Designing a minibinder for an arginine-rich site on a bacterial acetyltransferase

A surface crowded with arginines poses an awkward chemical problem. Its charges are comfortable in water, so a binder has to repay the cost of displacing that water while also fitting the greasy side chains and exposed backbone between them. Here that surface belonged to a bacterial N-acetyltransferase domain-containing protein, and the binder was a helical miniprotein of 69 residues. The structures and binding effects below, however plausible, were computed rather than measured.

Target sequence: MCLELTYAYEEPEEIRSLFQEYTELLLANEPAFRQYLDLQHYDQETAHPERKYGLPEGRLYLARWDGAAAGCGALRSLDSRRCELKRLYVRPAFRGRRIGEALLRRLLEDARAMGCRAVLLDTLPSLSSALRLYRRFGFYDIPRYNDSPLASTIYLQLDL

Starting binder: GRFKSAEEYEEFAERFSGLVMDMGDDPELLEVLAEYGFSEEQQREFMEALEEVRSEEELMELLARFASQ

Modelled complex:
């Protein structure tokens, strides 16, 4: 039984599937998001993830469990001091193996190596399981820092 | 206690904490609690306490506290 975390830039089909699954999870938990969904932005991010998460100012990981794609996570620089965590997702069939923890820890290590002093993220209140994970790692509430169309968006930060 | 052996407790703790660390949703967490015999009232109390956990150490303390019930 072996977890492997690798850069995902050469795995477009697997990343497309994982990103689509994550978006479907968001829509299932917040149907109002459909009204504000930017399909062009979603299509571009899915088709060309390296544009948003490419090296050296970003990271995009694929997690494999015994060779099967199990999850993903992404990081991008916002400015000289701040990084943003995005697309942290573990497929339901693979939950319980601490894959999400491993992805998060790797992304935080990379954020430190990139010189970020803080990692930010946005999420939804209906994603209680994700909130539970982030808060357990010490993320705390902050004011809005982006143009999310949903007024209910929660913004969190972890100081590095 | 609730568990017949240290091995049974460790199995429970690993399953539950693993789901938490992988963003398992409330139904997934409740199913594990029900499988190990926690009453509906104990399940509710557990989930409420879980919202206040801010570290792995606190999670393990919560698990141990409910294991003694």

Each mutant was compared with the parent sequence, meaning the best design up to that point. Edits always refer to the binder.

The first mutant combined D22Y and L50E. Binder D22, in helix 1, lay against target V90, R95 and R98 and hydrogen-bonded to the backbone from G96 through G100, while L50, in helix 3, rested on target R132. The prediction classed this mutant as plainly affinity-reducing. It had no reliable docked structure, so its contacts could not be read. A small carboxylate suits a loop lined with backbone NH groups, and tyrosine probably could not substitute, though L50E may have contributed.

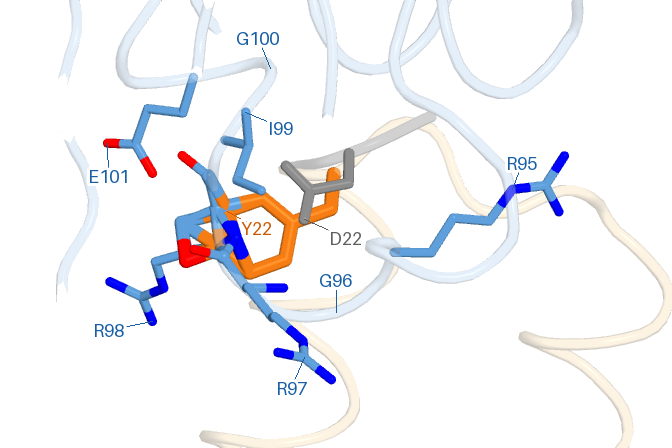
D22Y beside target residues R95 through E101, with the old side chain gray, the new one orange and the target's residues blue. These views use one predicted model apiece and draw its polar contacts as dashes; the description keeps to bonds found in a majority of the models.

Next came D26E and L29K, in helix 2. Binder D26 formed a salt bridge with target R132, which L29 only grazed. Against the parent sequence, the variant was predicted to bind more weakly. Its placement was uncertain. The longer acid may have misaligned the bridge, or the lysine may have been repelled by the arginine.

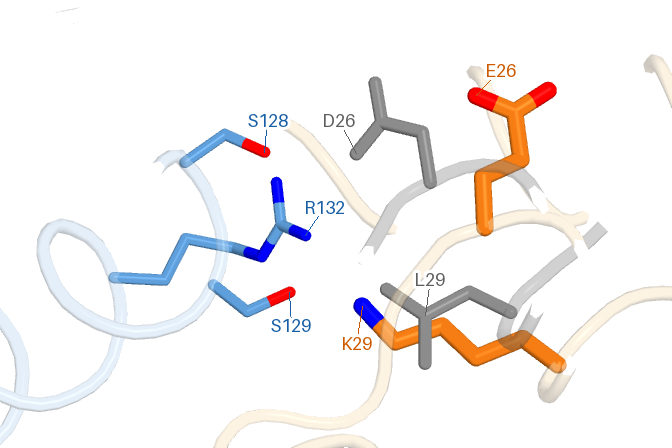
D26E and L29K near target S128, S129 and R132.

Another mutant paired D22Y with V53T, replacing the aspartate at the target's G96 to G100 backbone and a loop valine that brushed target R136. Following these edits, the binder was expected to hold the target less tightly. Again no dependable binding mode emerged. A shared edit and a shared result cast suspicion on D22Y without isolating it.

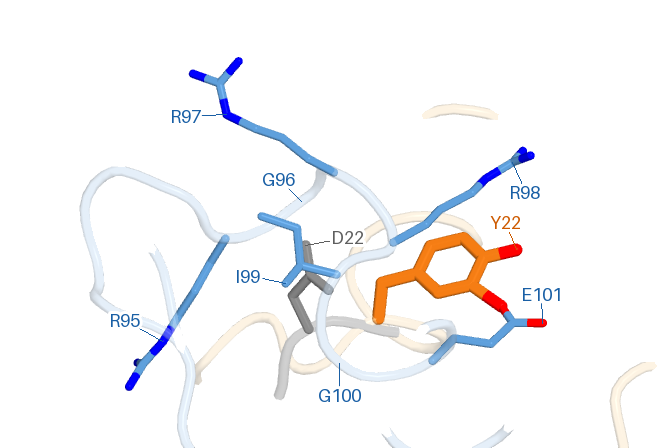
D22Y against the target stretch from R95 to E101.

M23Q and S55W changed two loop residues. Binder M23 nestled among target L88, Y89, S129, A130 and L133, with a backbone hydrogen bond to S129, whereas S55 hardly reached target R136. Predicted affinity went down, and the complex could not be modelled with confidence. A polar amide seemed a poor replacement for methionine in a largely hydrophobic pocket, although the bulky tryptophan could also have interfered.

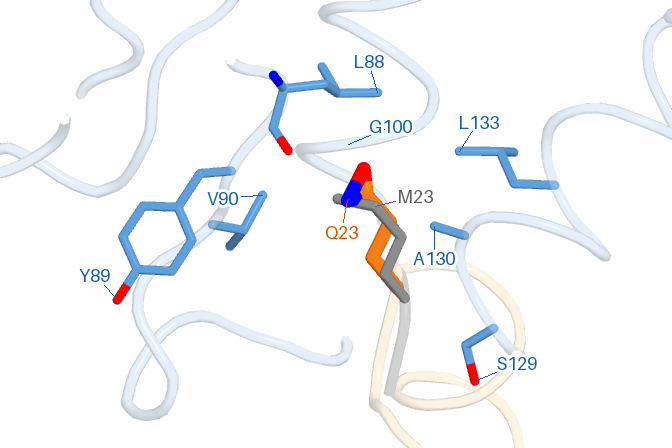
M23Q among target L88, Y89, V90, G100, S129, A130 and L133.

G18N and E28Y followed. Binder G18, in helix 1, skimmed target G96, R97 and R98, and E28, in helix 2, was salt-bridged to target R95. Applied together, they yielded a looser binder in the prediction, with no settled position on the target. Tyrosine could not supply the charge that paired with R95, and asparagine may have crowded the target loop.

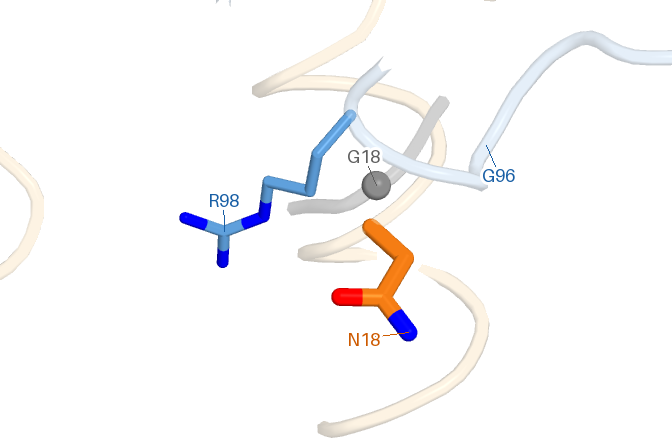
G18N next to target G96 and R98.

M47E and L50F both fell in helix 3, where M47 made slight contact with target R132 and L50 leaned on it. With these edits applied, computed binding was roughly maintained, and the parent sequence stayed. E47 found no lasting partner. F50 lay against target R132 and R136, but binder R54 lost its packing on target R135, so gains and losses may have cancelled.

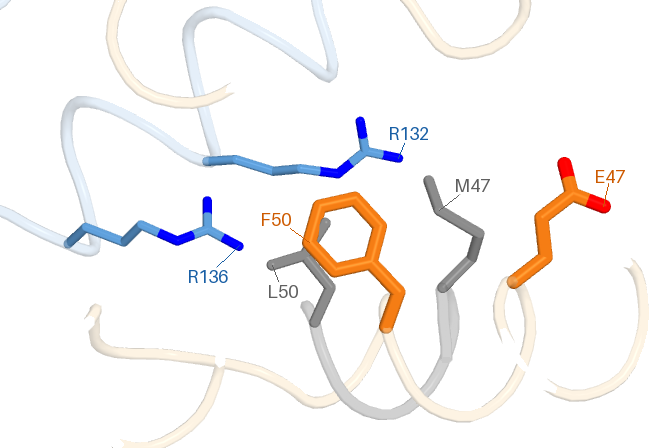
L50F and M47E with target R132 and R136.

D25N and E56A each removed an acid. Binder D25, in a loop, just reached target S129, and E56, in helix 4, just reached target R136. The mutant was classed as affinity-reducing in the model, and it gave no trustworthy pose. Such faint contacts explained little, though losing negative charge may have weakened the longer-range attraction to the arginines.

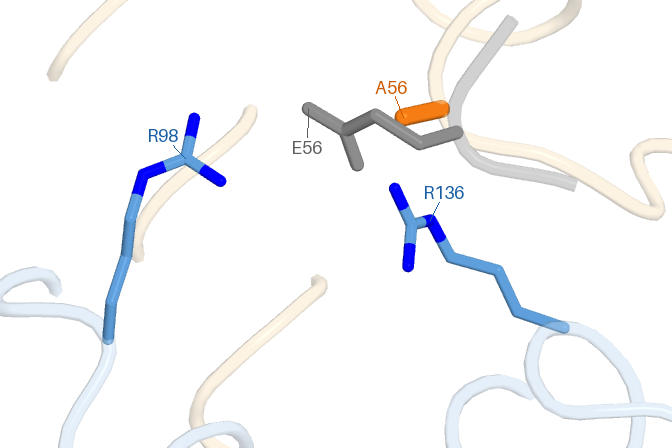
E56A near target R98 and R136.

G24A and D25Q altered the loop after helix 1, where G24 lightly touched target R95, S129 and R132, and D25 grazed S129. Set against the parent sequence, this variant was predicted to bind plainly more tightly, and both edits were carried forward. A24 kept the same light contacts, while Q25 hydrogen-bonded to target S129. Glutamine's extra reach probably allowed that bond, and alanine may have steadied the loop. Evidently the charge at position 25 was dispensable in this combination.

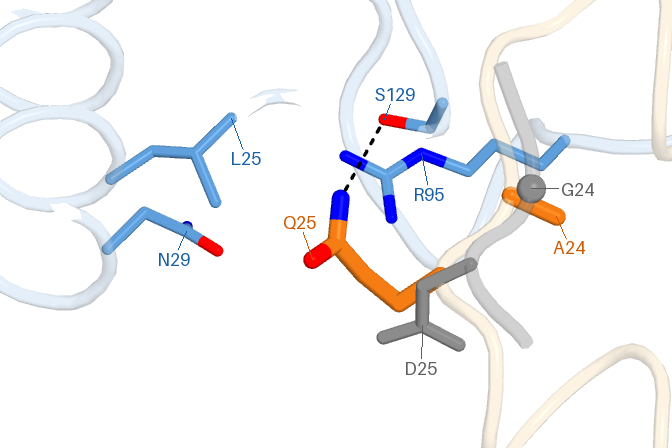
D25Q and G24A with target L25, N29, R95 and S129.

G18A was then tried with R54Y. Binder G18 sat at the fringe of target G96 and R98, and R54, in a loop, lay on target R135, putting like charges close together. Following these edits, the binder was expected to grip more tightly, and it became the parent sequence. A18 packed against target G96 and R98, and Y54 kept the R135 contact without the repulsion. Binder E14 also gained a salt bridge to target R98, while M21 lost its contact with that residue. Both filling a small gap and relieving a charge conflict could have helped.

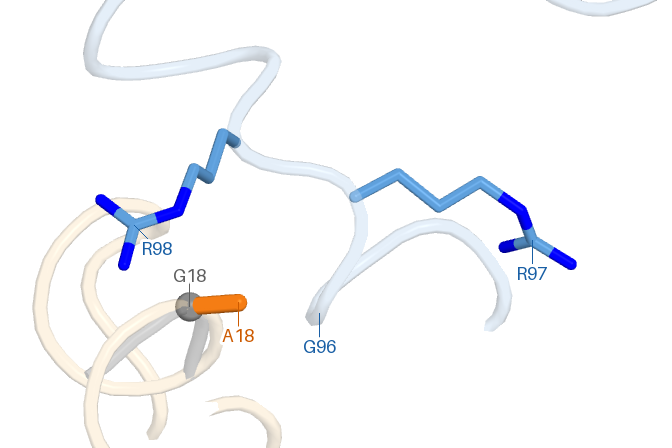
G18A beside target G96, R97 and R98.

L29Q and Y54Q replaced a leucine at the edge of target R132 and the tyrosine resting on target R135. Predicted affinity fell sharply, leaving no credible docked structure. Glutamine lacked a flat ring to lay against the arginine, and L29 may have been supporting the binder's own fold. Either could have mattered.

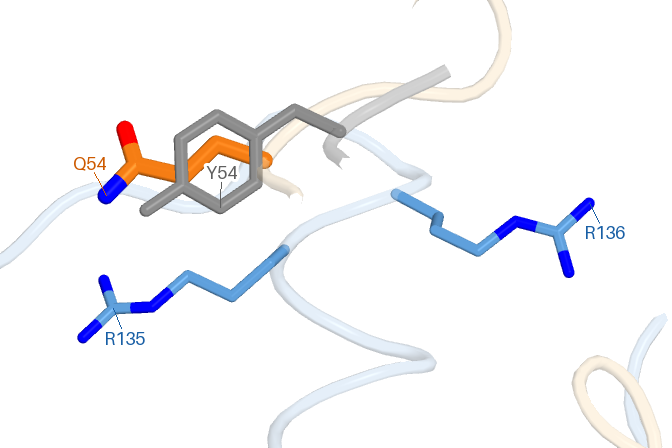
Y54Q near target R135 and R136.

Q25R came with Y54F. Binder Q25 by then packed against target L25 as well as hydrogen-bonding to S129, and Y54 lay on target R135. These edits yielded a far looser binder in the calculation. R25 lost glutamine's contacts and put a positive charge near target R95. F54 still packed on R135 and made a backbone-to-backbone hydrogen bond with target R136, which made Q25R the likelier cause.

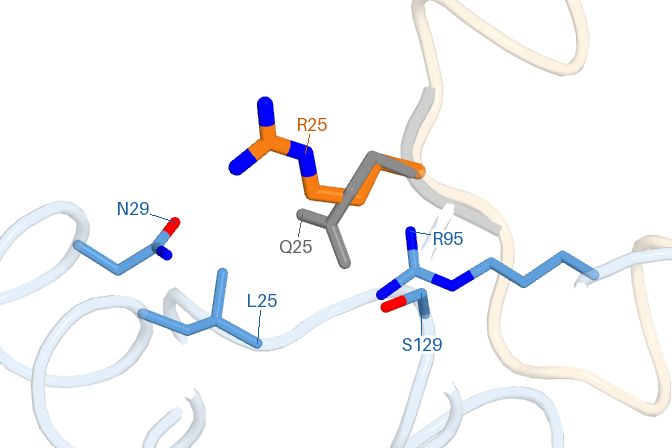
Q25R with target L25, N29, R95 and S129.

E51D was tested alone, shortening a helix 3 acid that formed a salt bridge with target R132. With this edit applied, predicted binding was enhanced, and D51 joined the parent sequence. The bridge remained, so the contacts offered no clear explanation. Perhaps the shorter side chain held its charge in place with less loss of freedom.

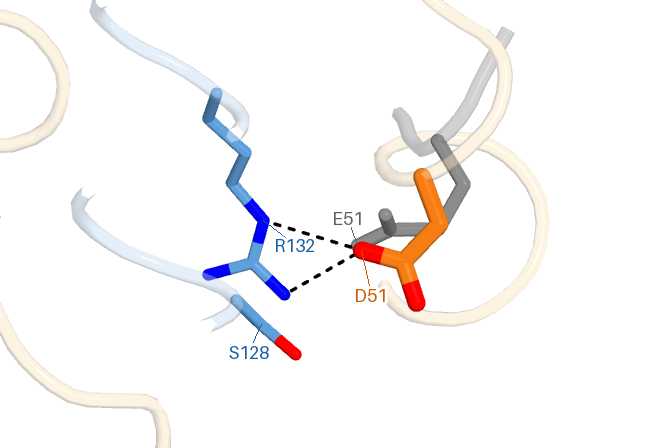
E51D beside target S128 and R132.

E14R and S17T changed the helix 1 residues that held target R98, E14 by a salt bridge and S17 by a hydrogen bond. The prediction put this mutant in the affinity-reducing class. R14 had no persistent target contact, and T17 only brushed target R98 and R136. Reversing the charge opposite an arginine was the most plausible cause, though the hydrogen bond vanished too.

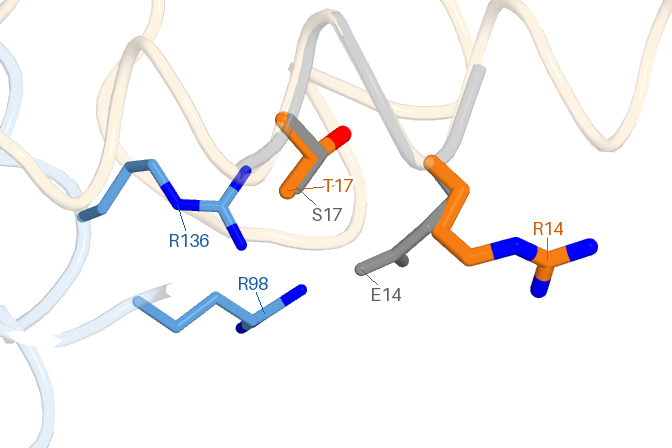
S17T and E14R near target R98 and R136.

S17T was also paired with A24Y, replacing the serine bonded to target R98 and the alanine lying lightly against target R95, S129 and R132. Compared with the parent sequence, the variant was predicted to bind much more weakly. No convincing arrangement was found. A ring may have been too large where glycine and alanine fitted, but S17T could have shared the blame.

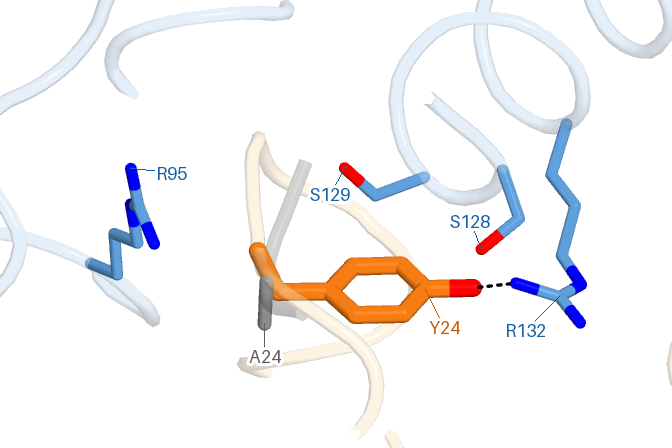
A24Y among target R95, S128, S129 and R132.

E56D shortened the helix 4 glutamate, which by this stage formed a salt bridge with target R136. Following this edit, the binder was expected to hold about as tightly as the parent sequence, and the edit was not kept. D56 fell back to marginal contact with R136, suggesting that this bridge contributed little.

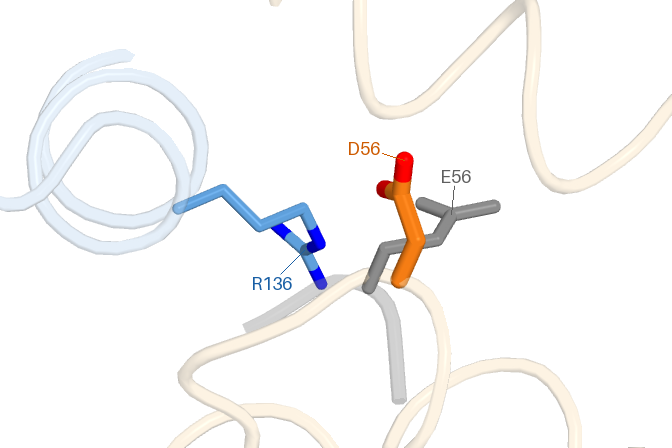
E56D next to target R136.

E31A, in helix 2, and L63Y, in helix 4, changed residues with no regular contact with the target. Predicted affinity went up, and both edits were retained. Neither new residue engaged the target, and the binder lost both the S17 hydrogen bond to target R98 and the packing of L59 on target R136. The contacts did not explain the gain, which may have come from within the binder's fold.

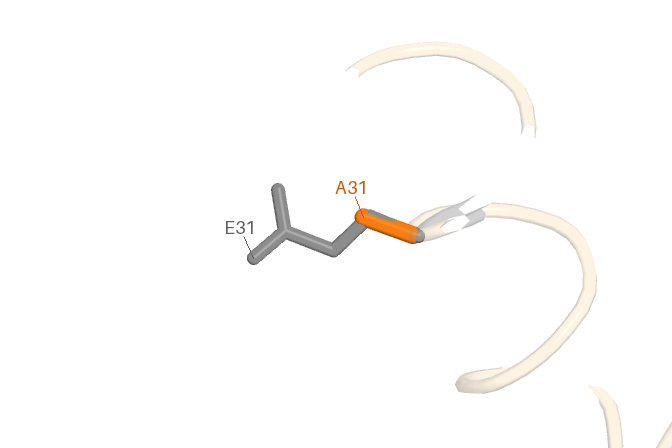
E31A, with no target residue close enough to be drawn.

D22Q and M23H replaced the aspartate bonded to the target's G96 to G100 backbone and the methionine lodged by target L88, Y89 and L133. Together they yielded a far looser binder in the model, with no well-defined complex. Glutamine was longer and uncharged, and histidine was rigid and more polar, so both fits were probably disturbed.

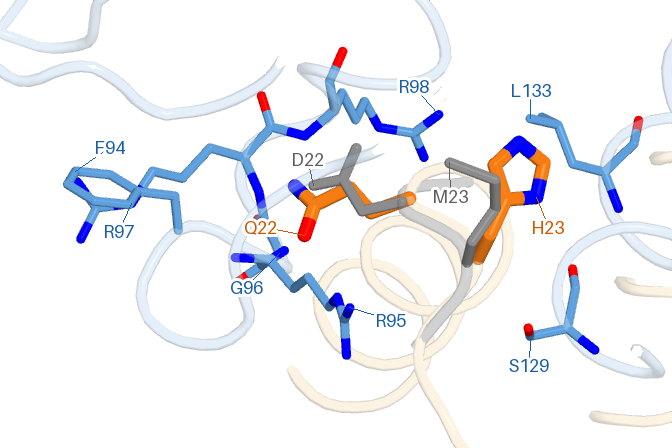
M23H and D22Q laid onto the earlier design's pose, with target F94 through R98, S129 and L133.

D22I changed only the aspartate that gripped the target backbone from G96 to G100. With it applied, computed binding was greatly reduced, and no reliable pose remained. Isoleucine's side chain cannot accept hydrogen bonds, and probably left those backbone groups unsatisfied. This isolated edit supported the earlier suspicion about position 22.

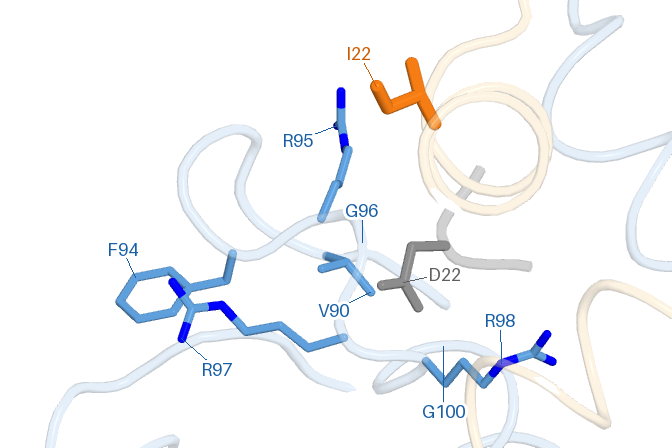
D22I laid onto the earlier design's pose, with target V90, F94 through R98 and G100.

The best design overall carried G18A, G24A, D25Q, E31A, E51D, R54Y and L63Y. It was predicted to bind far better than the start, with a confidently modelled interface.

Final binder: GRFKSAEEYEEFAERFSALVMDMAQDPELLAVLAEYGFSEEQQREFMEALDEVYSEEELMELYARFASQ

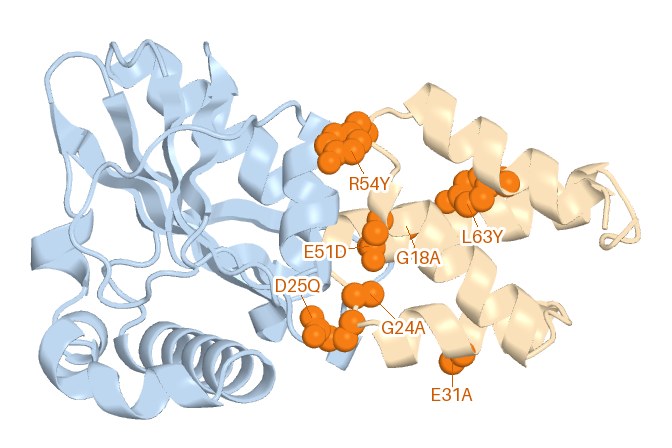
The whole final complex, with the target pale blue, the binder pale orange and the side chains that differ from the start as orange spheres.

The predictions favored a core of binder D22, with its short carboxylate against the target's G96 to G100 backbone, and M23, a flexible hydrophobe by target L88, Y89 and L133. Binder L19 and M21, never edited, added packing on target R95 and G96 and on L133 and F137, respectively. Around that core they favored acids facing arginines: binder E14 at target R98, E28 at R95, and D26 and D51 at R132, with the E56 bridge to R136 apparently less important.

On evidence from paired edits, they also favored alanines at binder positions 18 and 24, glutamine at 25 reaching target S129, tyrosine at 54 against target R135, and a hydrophobe at 50 against target R132. The changes they argued against were replacing D22, putting polar residues at 23, adding bulk at 18 or 24, and pointing positive charges at the target's arginines.